Engineer: The target is a DNA-binding response regulator from an Anaerolineales bacterium, possibly just one domain of it: MISNIRLLFYGDSIFLAGLKAALATAVPHHHPFITKSLPADSPNALDHIRAYHPQAIIFDLTAPNLPIFAIPLLREQPDLLLIGLDPCRDDLLVLSGQSSQAVHINDLITILSHQETAV

The starting nanobody, numbered sequentially along its chain, is: QVQLVESGGGLVQAGGSLRLSCAVSGRTIDPYALGWFRQAPGKEREFVATIIPKLGKTLYADSVKGRFTISRDTAKNMVFLQMNSLKIEDTALYYCAVQARNTLYSSPYNPSVVYWGQGTQVTVSS

The predicted pose of the binder on its target:
Amino acid sequence: MISNIRLLFYGDSIFLAGLKAALATAVPHHHPFITKSLPADSPNALDHIRAYHPQAIIFDLTAPNLPIFAIPLLREQPDLLLIGLDPCRDDLLVLSGQSSQAVHINDLITILSHQETAV
Amino acid sequence: QVQLVESGGGLVQAGGSLRLSCAVSGRTIDPYALGWFRQAPGKEREFVATIIPKLGKTLYADSVKGRFTISRDTAKNMVFLQMNSLKIEDTALYYCAVQARNTLYSSPYNPSVVYWGQGTQVTVSS
Repeated sequence: MISNIRLLFYGDSIFLAGLKAALATAVPHHHPFITKSLPADSPNALDHIRAYHPQAIIFDLTAPNLPIFAIPLLREQPDLLLIGLDPCRDDLLVLSGQSSQAVHINDLITILSHQETAV
Repeated sequence: QVQLVESGGGLVQAGGSLRLSCAVSGRTIDPYALGWFRQAPGKEREFVATIIPKLGKTLYADSVKGRFTISRDTAKNMVFLQMNSLKIEDTALYYCAVQARNTLYSSPYNPSVVYWGQGTQVTVSS
């Protein structure tokens, strides 16, 4: 059985409403998207998201409020993608979780040293 | 301040047509999405159609594809919804909406605002 890909559109953006409609009809039959919307002011939003268990949360970067629950969700679900779209720019912002065990300060030093590798 | 005023609603027989208009007044806005939504009694407001200027695209809910056409007259600051082959299920209060950033500021990161009209009633009878 082919697994469905669950997408959550977060917030009250007209742009997102249009994108959701486009994705719902253009998806190949092998990996159909299941889509759900959650308004920015929904009570218990985090509980709704946990129950839905999305693979990606899509939001509008131009919206006045970013989802405040992003960090808790990424910690709970390392494979979750948070995808921010800006319709005024030709780019997007992808947030994902990466976690490591850190027993000693040297573990943190190792992580920080990764960013200084010369090419 | 920005105001949206819908017009063109009314009573129409199933199979008929209506054209809704939305006049956008107030200060100049540079919208990145313009759209129509509708709300039937006892139901949540639902997406109908949108224009996304940067993408050069018009997008529709499945329930209205092929029957409804959204268009825009930028010079007159108007948005339209042509509704053909109307069904009883299309009965609803129709809202115009515009999402825009304030173009008077230089920052591309200023938040967007969604402006809504008051709605115009469309009633489809058999």

Analyst: The structures and binding effects here, however believable, are all computed rather than measured.

Engineer: The first round is G35→V/Q99→Y. In CDR1, G35 grazes the target's I14. In CDR3, Q99 lies against the target's S13 and I14, hydrogen-bonding to S13, D60 and the backbone of I14 and F15. What happens?

Analyst: The modelled interface deteriorates sharply, and no reliable binding arrangement emerges. Tyrosine probably cannot reproduce glutamine's hydrogen bonds, and valine may crowd I14, but either could be responsible.

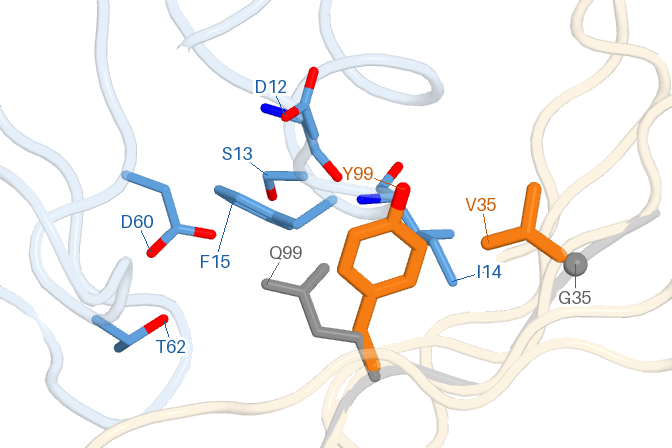
G35→V/Q99→Y is laid onto the earlier pose near target S13, I14, F15 and D60, with old side chains gray, new ones orange and target residues blue. Only one of the repeated predictions is pictured each time, with dashes for its possible hydrogen bonds; a bond that most other predictions lack is treated as absent in the text.

Engineer: What about I52→W/L55→F in CDR2? I52 rests against the target's F15, which L55 only brushes.

Analyst: The modelled interface improves, and this becomes the working design. W52 reaches the target's F15, G18 and L19, and F55 settles against F15, although the binder's Y32 packs less against target T62. The larger rings plausibly cover this hydrophobic helix better, with the side-chain-free G18 leaving room.

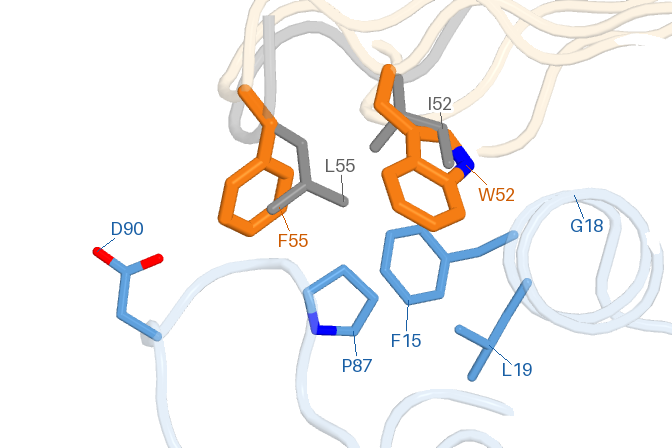
I52→W/L55→F is shown with target F15, G18 and L19.

Engineer: Next is R101→Y/P108→L in CDR3. R101 touches the target's T62 and forms a salt bridge with its D86, while P108 skims its R89.

Analyst: Here the modelled interface deteriorates. Y101 meets target C88 instead, and L108 finds no lasting contact. Losing the charge pair may matter, as may losing proline's constraint on the loop.

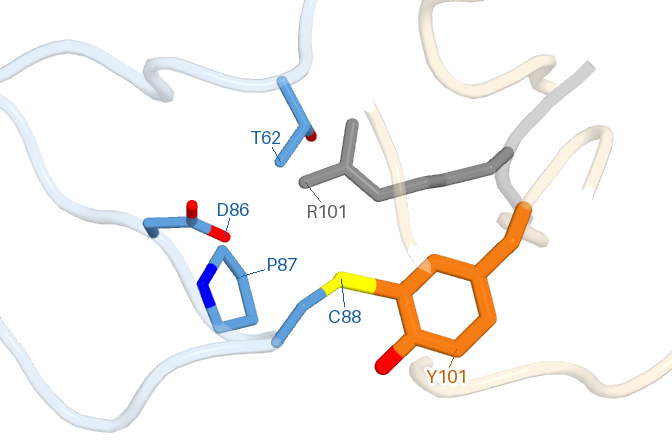
R101→Y is shown with target T62, D86, P87 and C88.

Engineer: And Y32→F/K54→M? Y32, in CDR1, contacts the target's F15, P87 and C88 and hydrogen-bonds to D60 and T62. K54, in CDR2, bonds to the target's C88 backbone and pairs with D90.

Analyst: That pair makes the modelled interface deteriorate. F32 keeps only P87 and C88, and M54 leans on C88, while the binder's F55 gains target D90. Both replacements remove polar bonds, apparently without enough new packing to compensate.

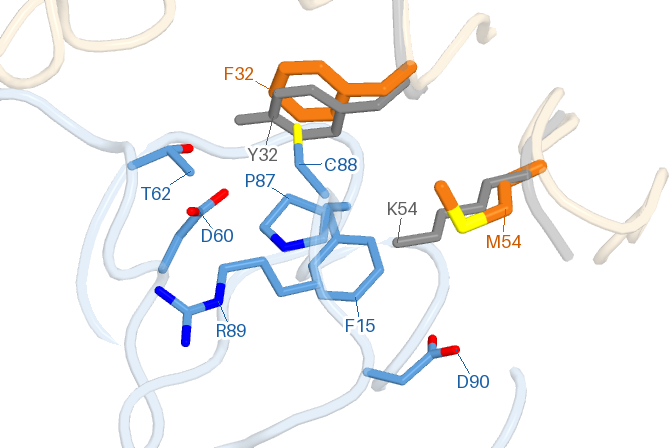
Y32→F/K54→M is shown with target D60, T62, C88 and D90.

Engineer: How does L59→K/R101→L fare? L59, in CDR2, sits against G18 and A22 of the target's helix, and R101 has its links to target T62 and D86.

Analyst: The modelled interface deteriorates severely, leaving no dependable pose. A possible reason is that lysine brings charge to a nonpolar patch while leucine removes it beside an aspartate.

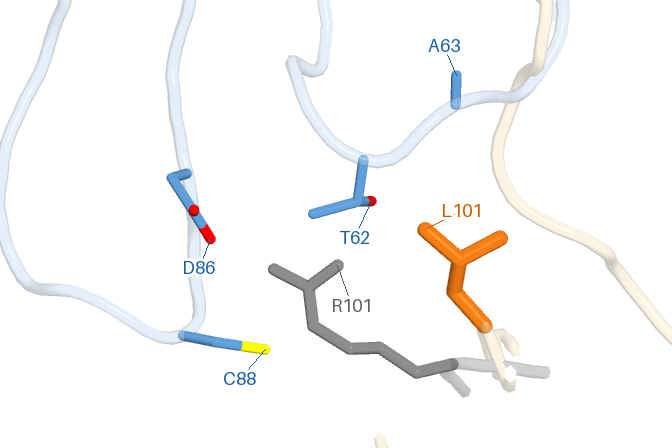
R101→L is laid onto the earlier pose near target T62, D86 and C88.

Engineer: Now take T50→A/R101→P. T50, in CDR2, lightly touches the target's I14 and G18, and R101 again starts beside target T62 and D86.

Analyst: The modelled interface deteriorates. A50 only grazes I14, and P101 has no steady partner. The binder's F55 gains target P87, but its Y32 loses F15 and the bonds to D60 and T62. Proline may reshape CDR3 enough to disturb neighboring contacts.

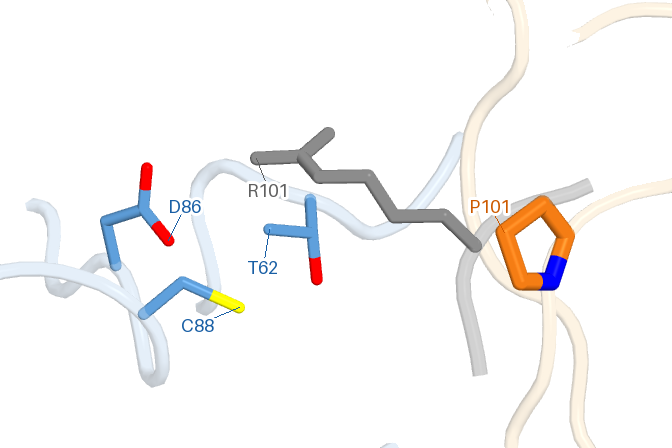
R101→P is shown with target T62, D86 and C88.

Engineer: What of A97→W/Y109→Q in CDR3? A97 touches the target's I14, and Y109 lies against its R89.

Analyst: There is a large deterioration in the modelled interface, with no trustworthy placement of the binder. Tryptophan may be too big beside I14, though the loss of the tyrosine ring could contribute.

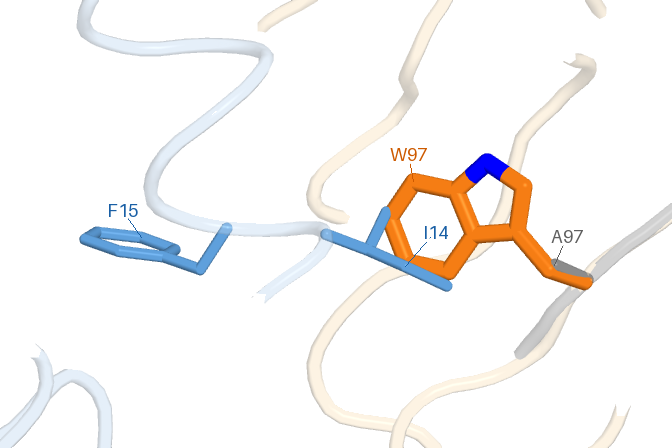
A97→W is laid onto the earlier pose near target I14 and F15.

Engineer: Suppose A97→F is the only replacement, at that same contact with target I14.

Analyst: Again the modelled interface deteriorates sharply and no pose is convincing. One ring here is enough to do it. The likely explanation is that I14 already fills the space, so added hydrophobic bulk merely gets in the way.

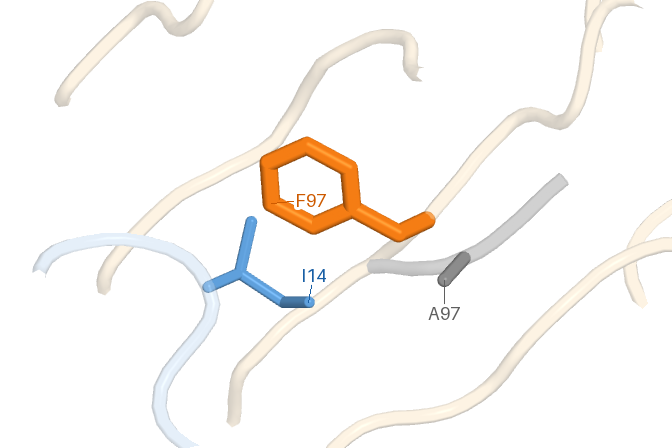
A97→F is shown with target I14.

Engineer: Then comes Y32→K/R101→K. Y32 has its packing and its bonds to target D60 and T62, and R101 its T62 contact and D86 salt bridge.

Analyst: With these lysines, the modelled interface deteriorates. K32 retains only target P87 and C88, K101 touches C88, and the binder's S112 loses part of its hold on T62. Neither forms a salt bridge, suggesting that positive charge alone cannot stand in for arginine's reach and shape.

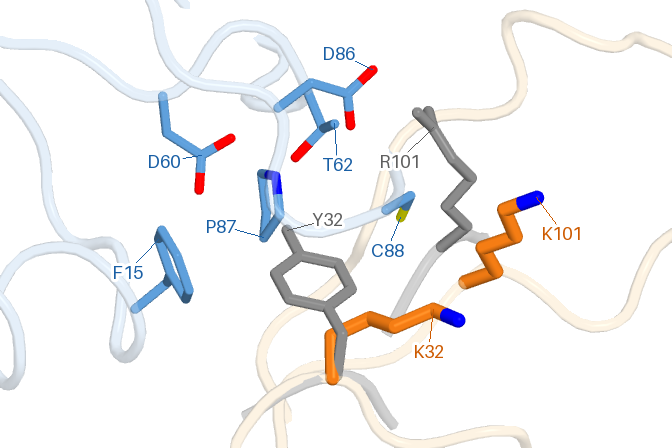
Y32→K/R101→K is shown with target D60, T62, D86, P87 and C88.

Engineer: What follows from L59→G/P111→R? L59 covers the target's G18 and A22, and P111, in CDR3, rests on its P64.

Analyst: The modelled interface deteriorates. G59 loses touch with the target, and R111 trades P64 for a hydrogen bond to the A63 backbone. The binder's T50 gains target G18, but Y32 loses F15 and D60, and R101 loses T62. The new contacts seem a poor exchange for two nonpolar ones.

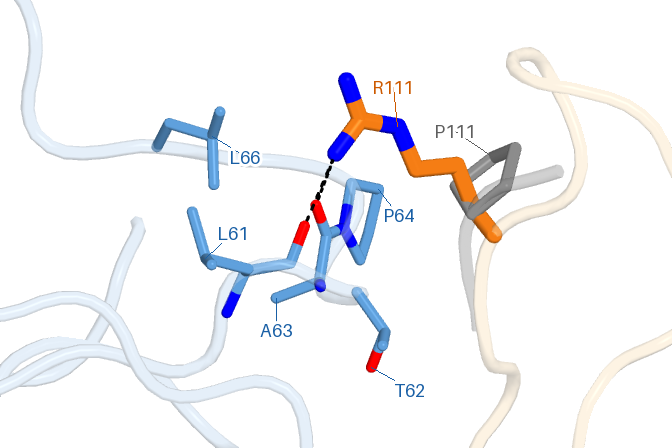
P111→R is shown with target T62, A63 and P64.

Engineer: How about V114→I alone? This CDR3 valine contacts the target's I14.

Analyst: The modelled interface improves, so I114 joins W52 and F55 in the working design. It still contacts I14, with no new partner to explain the gain. Its extra carbon may simply make a snugger fit.

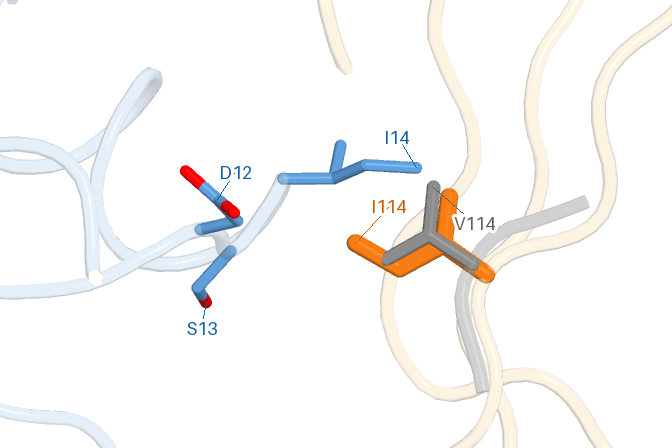
V114→I is shown with target D12, S13 and I14.

Engineer: Next, Y32→W/W52→I. Y32 touches target F15, P87 and C88 and bonds to D60 and T62, while W52 spans target F15, G18 and L19.

Analyst: This time the modelled interface deteriorates greatly. W32 touches T62, P87 and C88 without the hydrogen bonds, and I52 reaches only F15. The binder's I114 gains target S13, but F55 loses F15, Q99 packs less against S13, and R101 leaves T62. Reduced helix coverage and crowding at 32 could both contribute.

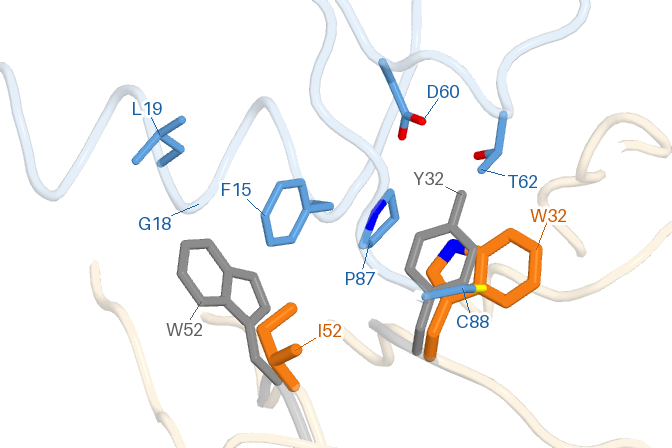
Y32→W/W52→I is shown with target F15, G18, L19, T62 and P87.

Engineer: And W52→L by itself, starting from those same contacts with target F15, G18 and L19?

Analyst: The modelled interface deteriorates. L52 keeps only F15, the binder's Y32 loses target F15 and its D60 bond, and Q99 packs less against S13. This isolates tryptophan's value: its broad ring appears to cover more helix than leucine or isoleucine can.

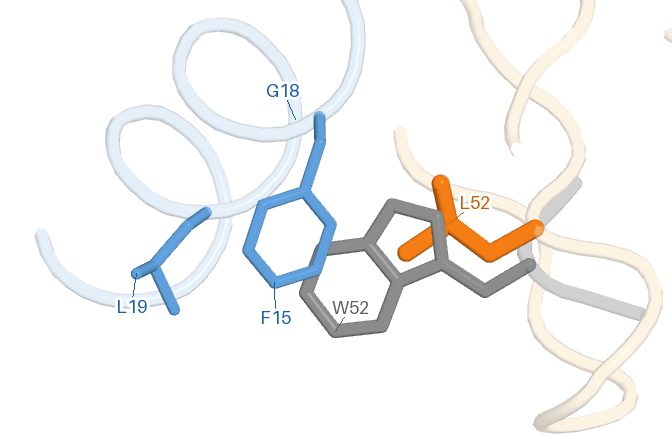
W52→L is shown with target F15, G18 and L19.

Engineer: Consider G35→L/R101→Q. G35 is just within reach of target I14. R101 touches target T62 and C88 and pairs with D86, but is also near the like-charged R89.

Analyst: A steep deterioration of the modelled interface follows, with no credible pose. As with valine, a side chain at 35 may collide with I14, but neither was tried alone, and losing arginine could also explain this.

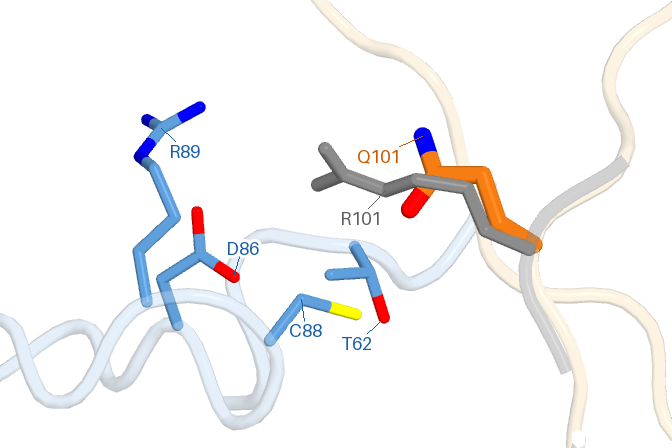
R101→Q is laid onto the earlier pose near target T62, D86, C88 and R89.

Engineer: What about Y32→L/L104→Y? Y32 still contacts target F15, P87 and C88 and bonds to D60 and T62. L104, in CDR3, has no regular target contact.

Analyst: The modelled interface improves, and both replacements enter the working design. L32 nestles against T62 and P87, while Y104 stays off the target. The binder's F55 gains P87, its framework D62 meets target T25, and K54 now rests against C88 instead of bonding to its backbone. R101 loses the D86 salt bridge, so neither that nor Y32's bonds are indispensable. Leucine may let the surfaces settle differently, but an indirect effect of Y104 is also possible.

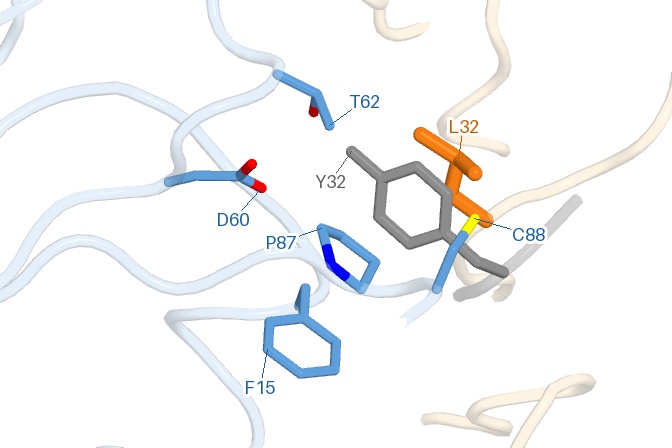
Y32→L is shown with target F15, D60, T62, P87 and C88.

Engineer: Now A33→V/S112→H. A33, in CDR1, touches target I14 and F15. S112, in CDR3, hugs target T62 through several hydrogen bonds.

Analyst: The modelled interface deteriorates heavily. V33 keeps I14 but swaps F15 for P87, and H112 still touches T62 but retains only the bond between backbones. The binder's L32 loses T62 and P87, and W52 loses G18. Extra bulk at either position may push the surfaces apart.

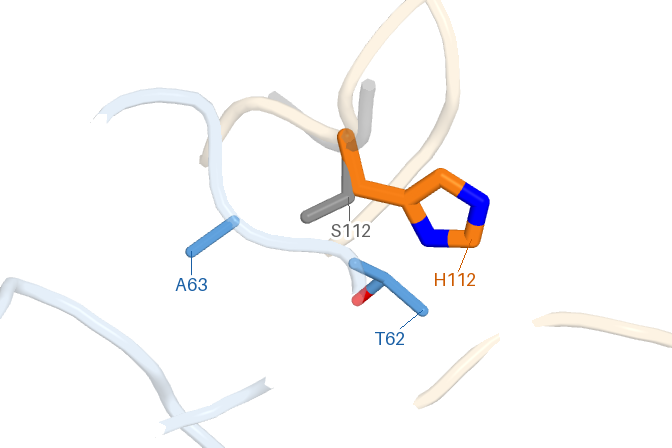
S112→H is shown with target T62 and A63.

Engineer: What does L32→M/F55→N do? L32 touches target T62 and P87, and F55 lies across target F15, P87, R89 and D90.

Analyst: It makes the modelled interface deteriorate. M32 keeps leucine's contacts and adds C88, but N55 holds none. The binder's K54 trades C88 for a D90 salt bridge, L59 gains A22 and Y109 gains R89, while its framework F37 and D62 lose target A17 and T25. The missing ring at 55 is the likelier cause, though it is not isolated.

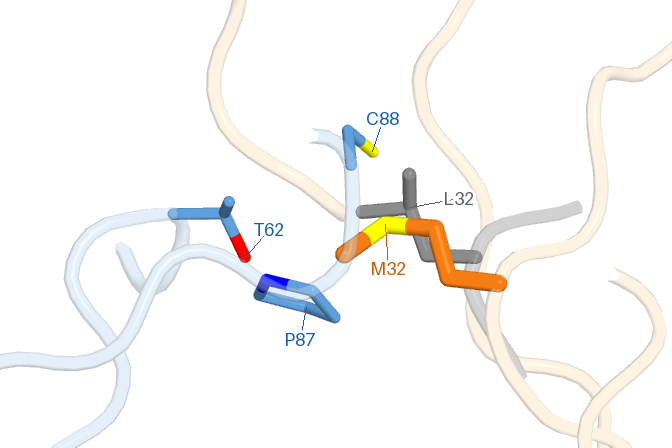
L32→M is shown with target T62, P87 and C88.

Engineer: And K54→L/R101→Q? K54 now touches target C88, and R101 target T62.

Analyst: The modelled interface deteriorates drastically, and the binder finds no reliable position. Those modest contacts do not explain so large a change. Removing two positive charges near the target's D86 and D90 might.

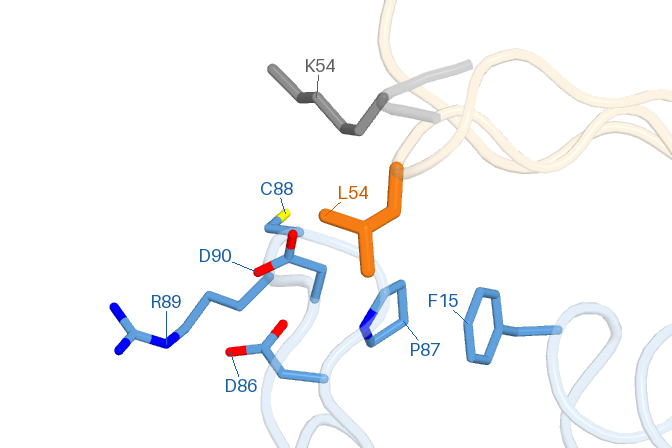
K54→L is laid onto the earlier pose near target D86, C88, R89 and D90.

Engineer: Which design comes out best overall?

Analyst: The one carrying Y32→L/I52→W/L55→F/L104→Y/V114→I. Its modelled interface improves greatly on the start, though it is predicted with only moderate confidence. Its sequence is: QVQLVESGGGLVQAGGSLRLSCAVSGRTIDPLALGWFRQAPGKEREFVATIWPKFGKTLYADSVKGRFTISRDTAKNMVFLQMNSLKIEDTALYYCAVQARNTYYSSPYNPSVIYWGQGTQVTVSS

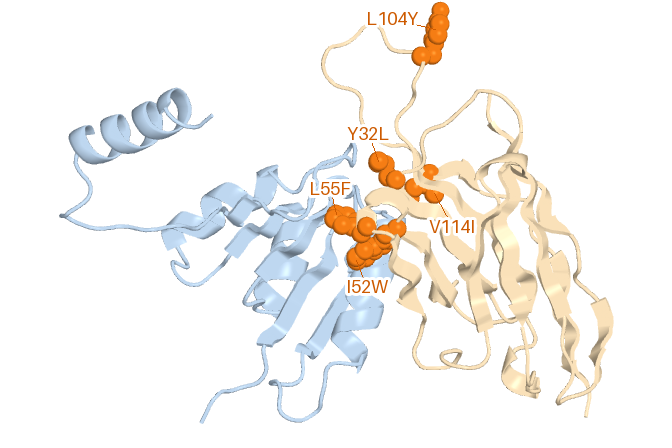
The final complex shows the target in pale blue, the binder in pale orange and the side chains changed from the start as orange spheres.

Engineer: So what does this target want from a binder?

Analyst: The predictions favor hydrophobic cover for its helix from I14 to A22. The binder supplies this with tryptophan at 52, leucine at 59, the framework's F37 and F47, and phenylalanine at 55, which also reaches the target's P87 loop. Around target I14, they favor isoleucine at 114 and a small residue at 97, and probably at 33 and 35 too.

Beside the helix, the best design keeps Q99 bonded to target S13, D60 and the I14 and F15 backbone, S112 bonded to T62, and P111 against P64. Leucine suits binder position 32, at least alongside Y104. K54 and R101 seem worth keeping, since every round replacing either loses ground, although always with a second replacement. The predictions argue against rings at 97, against shrinking 52 and, less certainly, against shrinking 55 or giving up the polar side chains at 99 and 112.